User: The target is the DUF6664 domain-containing protein from Eubacteriales.

Target sequence: MKEPFKFQTLPERIAALFTEIHSDTAIDLLHNNDEYGQLHQRKGELTERHPFISAVLEGEGPVALSREEHKILTDYLDTATRMEDMERMQLYFRGHTGSFSYLKKIGAL

Starting minibinder: NPHMTPKQRAEMQAQQLVNLAKDLIYELSQSKDPEEKKALFKHIMRKIEQLKILYKYPEKELKKLHDATVETYNQ

This is the structural model for those sequences.
Amino acid sequence: MKEPFKFQTLPERIAALFTEIHSDTAIDLLHNNDEYGQLHQRKGELTERHPFISAVLEGEGPVALSREEHKILTDYLDTATRMEDMERMQLYFRGHTGSFSYLKKIGAL
Amino acid sequence: NPHMTPKQRAEMQAQQLVNLAKDLIYELSQSKDPEEKKALFKHIMRKIEQLKILYKYPEKELKKLHDATVETYNQ
């Protein structure tokens, strides 16, 4: 591996560390929380079975939806939102219990 | 970035984890402490797992990170 060092600003370091903390939270929930695991699986199944979801989220449109497709999309959004709520709750608690470690990790101390 | 789709955002976040893994591999190459080396190895492998499971990162790229980590650890 060539030397990977590159300069990062403090905001860039903060963003990268948030990504790591969020990913740590998500993987811990997957391993330790059955509800989160079921939501994760459901979210994946919805996008796999219903390609129109990606067309809506990733494309530039227009996309017309039937009544059934609208319900499927709202189910997907609910599933994703429930996962994000669980992640935010964990990040909130980790922020309280790990404030000093977090500040040290990002170079603010 | 304005107008970032969910896939584009996930790709950016995955790249941030790849960059962290590369920085950790560099730290591993500089370490002379066996216990520190073990901790770095585990840390890197956790990032590779997260890239695979959470971001569905390409297996070819995950293999490159994995092989670089093993090679570095054994030096």

Advisor: Every structure and binding outcome discussed here is computed, and none is measured.

User: What does D23I do to the binder in the first round?

Advisor: It is predicted to be neutral, so the starting design remains the parent sequence. Asp23, in the binder's first helix, has no consistent contact with the target, and isoleucine only grazes target Pro4 and Gln8. The new hydrophobic side chain seems to have little to rest against.

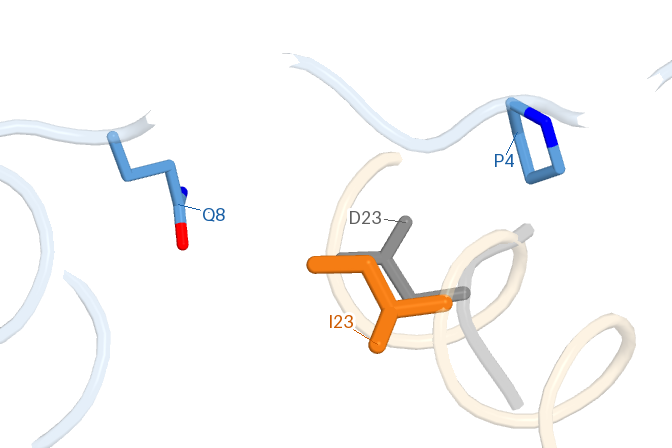
D23I near target Pro4 and Gln8, with the old side chain gray, the new one orange and target residues blue. Only one of the repeated predictions is pictured each time, with dashes for its possible hydrogen bonds; the discussion ignores those that don't recur across predictions.

User: What about T5V?

Advisor: Predicted binding is weaker, and the mutation is dropped. Thr5, in the loop before the binder's first helix, packs against and hydrogen-bonds to target Glu58. Valine is similar in shape but has no hydroxyl, and it loses both interactions. Binder Pro6 also leaves target Leu57, and binder Lys7 loses its backbone hydrogen bond to Glu58, suggesting that threonine steadies this whole segment.

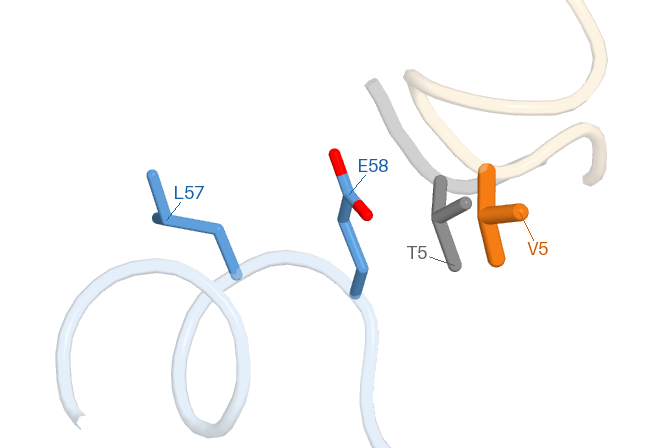
T5V with target Leu57 and Glu58.

User: How does Q16L fare?

Advisor: It scores below the parent sequence, which stays. From the first helix, binder Gln16 lies against target Ala16 and Thr19 and hydrogen-bonds to the threonine. Leucine keeps only the Ala16 contact. Binder Asn19 picks up target Phe5, but that apparently cannot make up for losing a polar partner for Thr19.

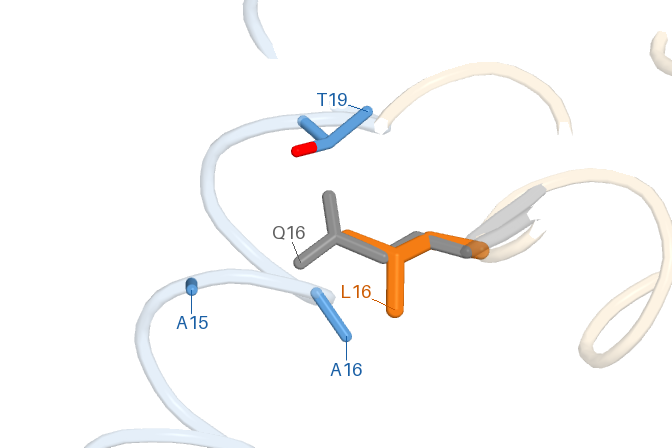
Q16L with target Ala15, Ala16 and Thr19.

User: And L54Y, in the second helix?

Advisor: This mutation is predicted to be deleterious and is discarded. Tyrosine covers the same target residues as leucine: Ser23, Ala26 and Ile27. Elsewhere, binder Gln16 stops packing on target Thr19, binder Leu20 trades target Glu20 for Arg13, and binder Lys47 loses its salt bridge to target Asp24. Binder Lys22 and Asp23 gain contacts with the target's N-terminal loop. The larger ring may be nudging the binder into a less favorable position.

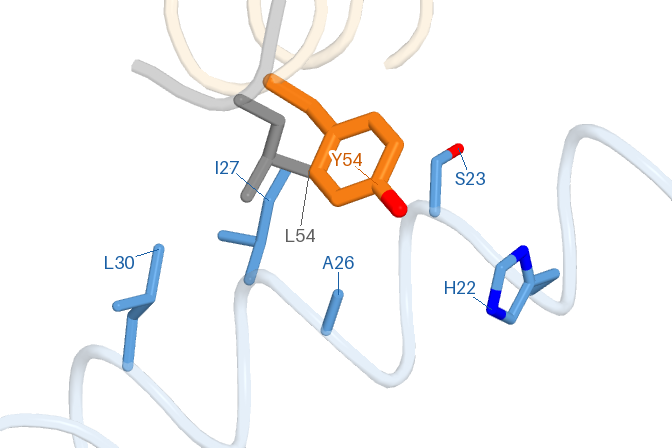
L54Y with target His22, Ser23, Ala26, Ile27 and Leu30.

User: What happens with L20I?

Advisor: Predicted binding is stronger, and this becomes the parent sequence. In the binder's first helix, Leu20 rests only on target Glu20, whereas isoleucine also reaches target Phe7 and Ala16. Binder Asn19 and Asp23 now lie against target Phe5, with Asp23 hydrogen-bonding to its backbone. Branching closer to the backbone probably fits better between the target's helix and its N-terminal loop.

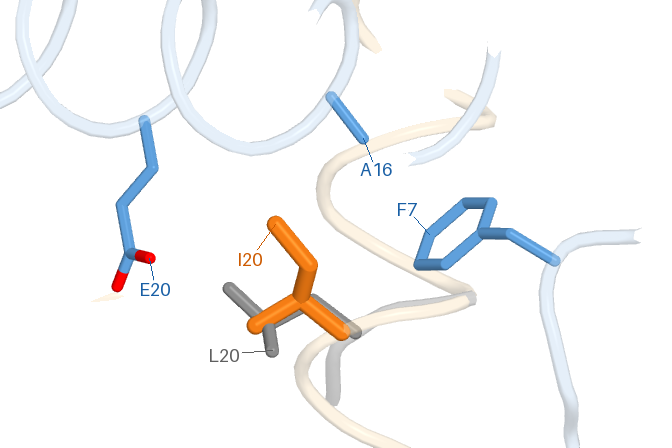
L20I with target Phe7, Ala16 and Glu20.

User: What does Q13Y do on that background?

Advisor: The model makes it less likely to bind, so Gln13 stays in the first helix. Both side chains sit against target Thr19. With tyrosine, however, binder Gln16 loses target Ala16, binder Asn19 loses target Phe5, and binder Asp23 loses its hydrogen bond to the Phe5 backbone. The bulky ring may disturb how the rest of the helix sits.

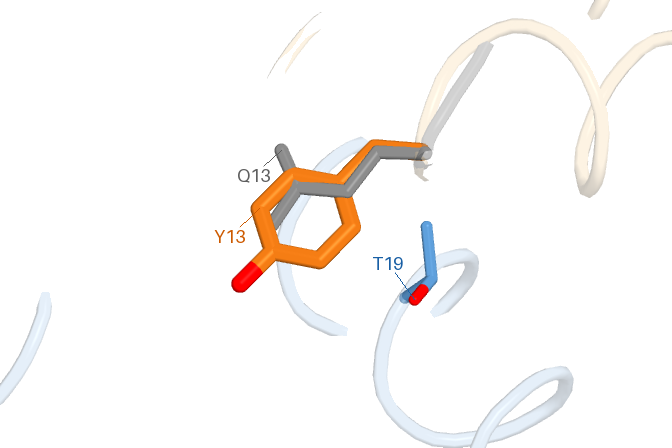
Q13Y with target Thr19.

User: How about K7H?

Advisor: The score is about level, and the parent sequence is unchanged. Near the start of the binder's first helix, lysine and histidine both lean on target Glu58 and hydrogen-bond to it through their backbone. That bond needs no particular side chain, which likely explains the tolerance.

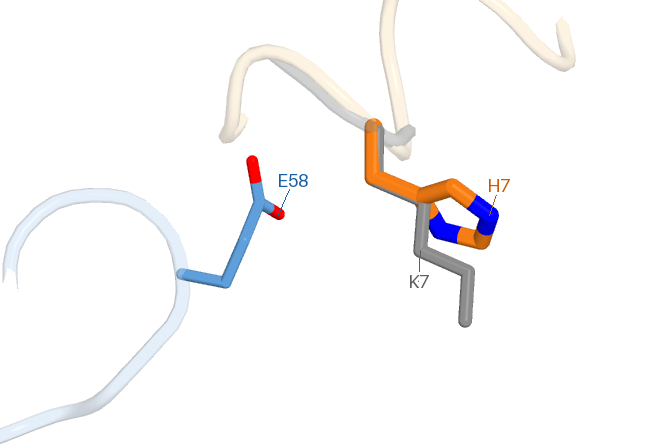
K7H with target Glu58.

User: What does D23I do now that Ile20 is present?

Advisor: Here it is predicted to be beneficial, and the parent sequence becomes L20I/D23I. Isoleucine gives up aspartate's hydrogen bond to the backbone of target Phe5 but nestles against both Phe5 and Phe7, good partners for a hydrophobic group. Binder Tyr26 loses its contacts with target Lys2 and Glu3. The same mutation is neutral in the first round, so L20I seems to bring these rings within its reach.

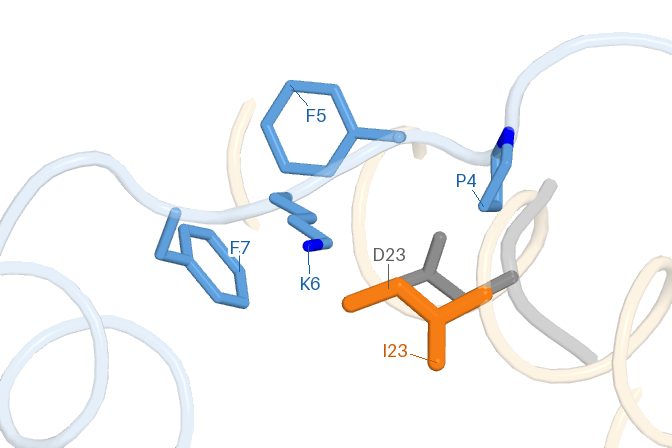
D23I with target Pro4, Phe5, Lys6 and Phe7.

User: And T5V in this parent sequence?

Advisor: It again scores below its parent, and threonine is retained. Valine merely brushes target Leu57 and Glu58, and the hydrogen bond to Glu58 disappears, although binder Pro6 gains a contact with that glutamate. Similar results on both backgrounds point to the hydroxyl as the useful feature.

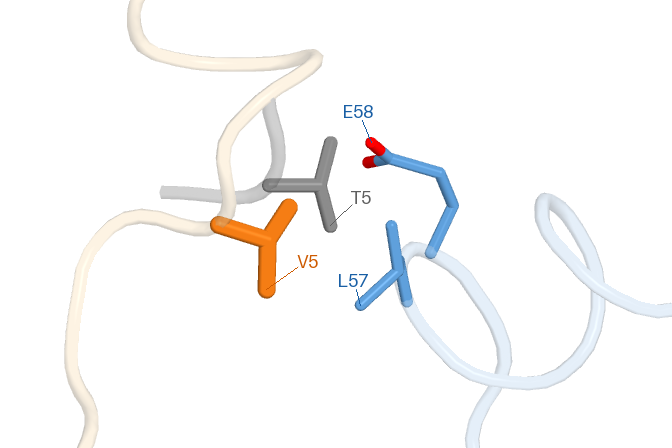
T5V with target Leu57 and Glu58.

User: What is the result for Y55K?

Advisor: Predicted binding is much weaker, and the mutation is rejected. Tyr55, in the binder's second helix, hydrogen-bonds to target Ser23. With lysine, the model cannot place the binder reliably, so there are no new contacts to interpret. A flexible, charged chain may be a poor substitute for a rigid ring that holds a hydroxyl in position.

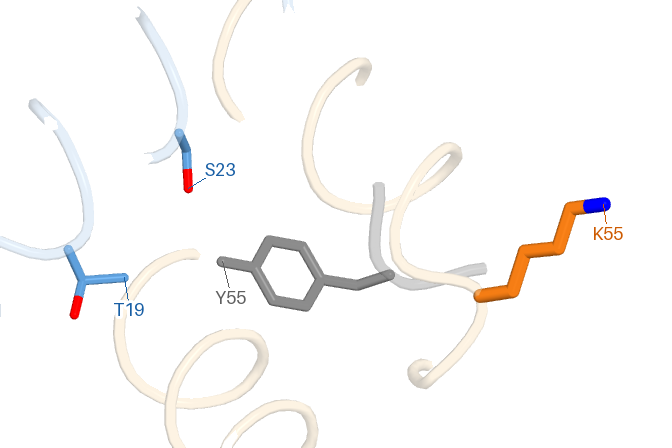
Y55K laid onto the earlier design's pose, with target Thr19 and Ser23.

User: What about K7S?

Advisor: It is predicted to be neutral, so Lys7 stays. Serine preserves the backbone hydrogen bond to target Glu58 and replaces lysine's packing with a side-chain hydrogen bond, while binder Pro6 also meets Glu58. The exchange appears to be about even.

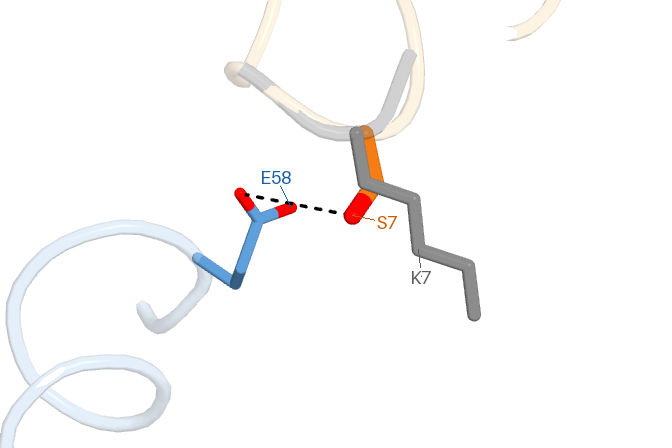
K7S with target Glu58.

User: How does I25Y compare?

Advisor: Predicted binding is essentially unchanged, and it is not adopted. Ile25, in the binder's first helix, hardly reaches target Met1, whereas tyrosine packs against it. Binder Lys22 gains target Phe5 and binder Arg46 gains target Ile27, but binder Lys47 loses its salt bridge to target Asp24. These shifts may cancel, or a contact at the tip of the chain may be worth little.

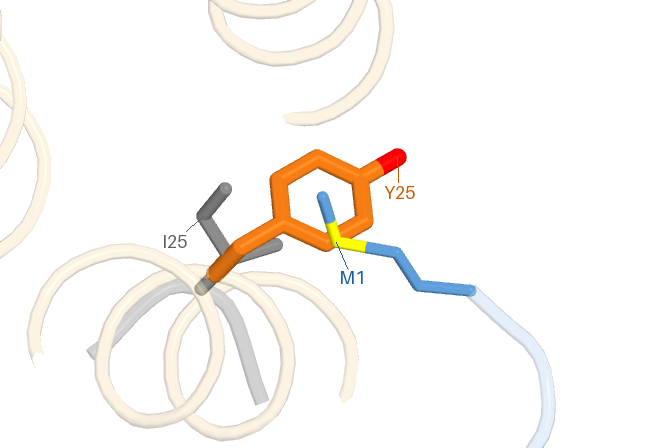
I25Y with target Met1.

User: And I20Y?

Advisor: It scores far below the parent sequence, so Ile20 remains. Tyrosine keeps the contact with target Glu20 but loses target Phe7 and Ala16. Leucine also lacks those contacts, so their loss may not be the whole explanation. The space probably suits a compact branched side chain and cannot accommodate a long aromatic one.

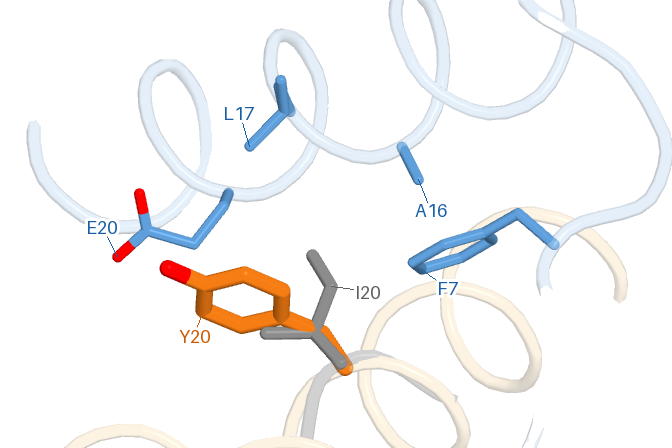
I20Y with target Phe7, Ala16, Leu17 and Glu20.

User: What does T72H do?

Advisor: By the model, it is about as likely to bind as the parent sequence, which is kept. Position 72 lies in the binder's third helix, and neither threonine nor histidine makes a lasting contact with the target.

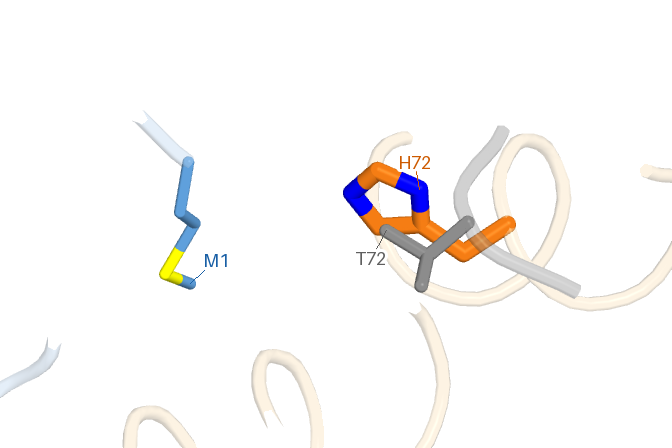
T72H with target Met1.

User: What about K7R?

Advisor: The prediction is neutral, and lysine is retained. Arginine keeps the positive charge, the packing against target Glu58 and the backbone hydrogen bond. Together with histidine and serine, this suggests that the backbone matters more here than side-chain length or charge.

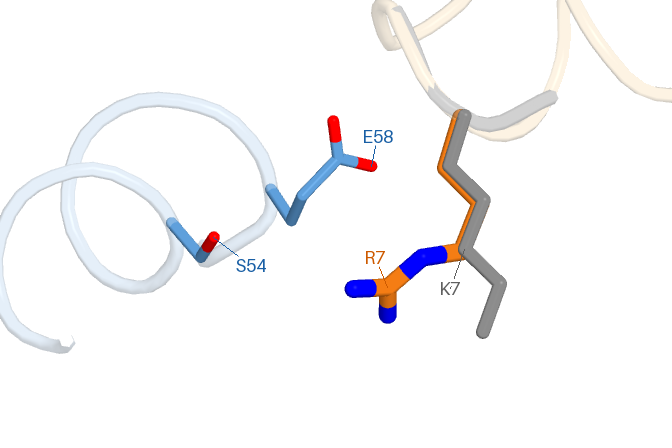
K7R with target Ser54 and Glu58.

User: How does Q50M fare?

Advisor: It scores above the parent sequence and is carried forward, giving L20I/D23I/Q50M. In the second helix, binder Gln50 contacts target Ser23 and Ile27 and hydrogen-bonds to target Asp24. Methionine lies against Ser23 and Asp24 without that bond, while binder Arg46 and Glu49 settle onto Ile27. Binder Lys47 loses its salt bridge to Asp24. The flexible nonpolar side chain may let the helices fit together better, though the contacts alone do not clearly explain the gain.

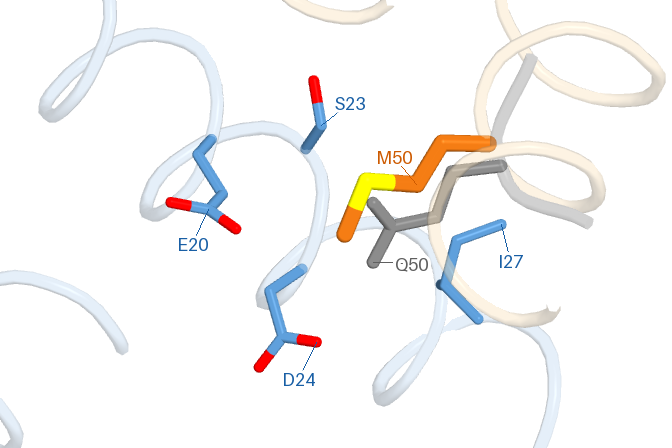
Q50M with target Glu20, Ser23, Asp24 and Ile27.

User: And its neighbor, with E49Y?

Advisor: Predicted binding stays about the same, so the parent sequence keeps Glu49. Both side chains rest on target Ile27 and hydrogen-bond to target His31. Tyrosine also packs against the histidine, but binder Arg46 loses its hydrogen bond to the backbone of target Asp24, perhaps offsetting the addition.

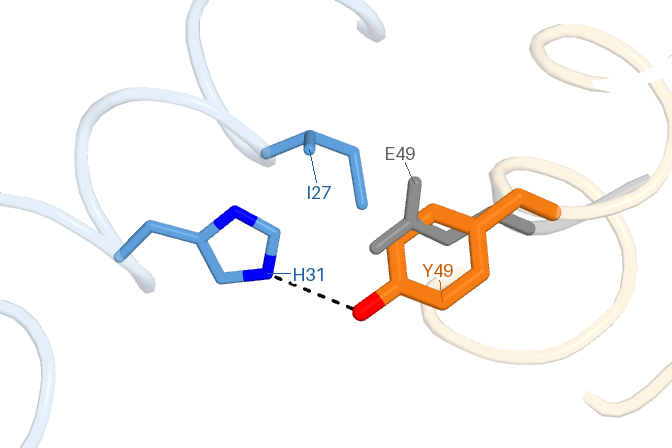
E49Y with target Ile27 and His31.

User: What happens with Y26F?

Advisor: It scores level with the parent sequence and is not taken up. From the binder's first helix, either ring lies against target Met1 and Pro4, so the tyrosine hydroxyl appears dispensable.

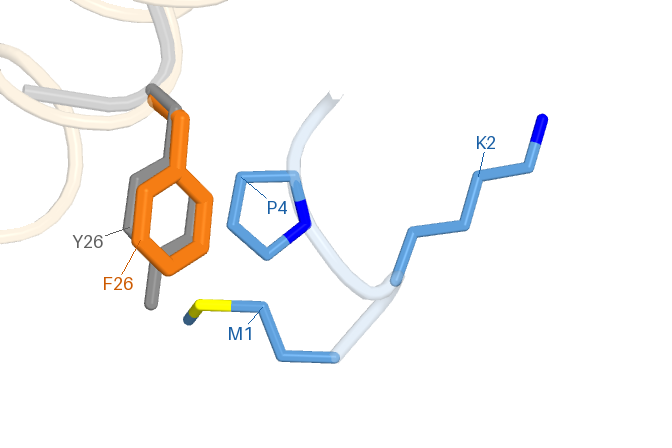
Y26F with target Met1, Lys2 and Pro4.

User: Which design comes out best overall?

Advisor: It is L20I/D23I/Q50M, which scores far above the starting design and has a confidently predicted interface.

Final sequence: NPHMTPKQRAEMQAQQLVNIAKILIYELSQSKDPEEKKALFKHIMRKIEMLKILYKYPEKELKKLHDATVETYNQ

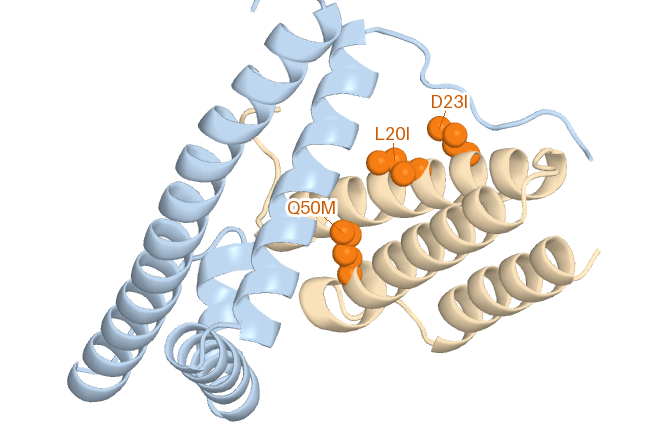
The final complex, with the target pale blue, the binder pale orange and side chains that differ from the start shown as orange spheres.

User: What does this target want from a binder?

Advisor: The predictions favor compact hydrophobic side chains facing target Phe5, Phe7 and Ala16. That means isoleucine at binder position 20 and, with that in place, at 23. Along the target helix bearing Ser23, Asp24 and Ile27, they favor methionine at binder position 50 and leucine at 54.

They also favor keeping particular hydrogen bonds: binder Thr5 to target Glu58, binder Gln16 to target Thr19, and binder Tyr55 to target Ser23. Binder Arg46 and Lys47 form salt bridges with the target's acidic Glu20, Asp24 and Asp28, although neither binder residue is varied in these rounds. Binder positions 7, 25, 26, 49 and 72 tolerate the substitutions tried, with no clear predicted gain.

The changes to avoid, by the model, are nonpolar replacements for binder Thr5 or Gln16, a bulky tyrosine at 13 or 54, and above all tyrosine at 20 or lysine at 55.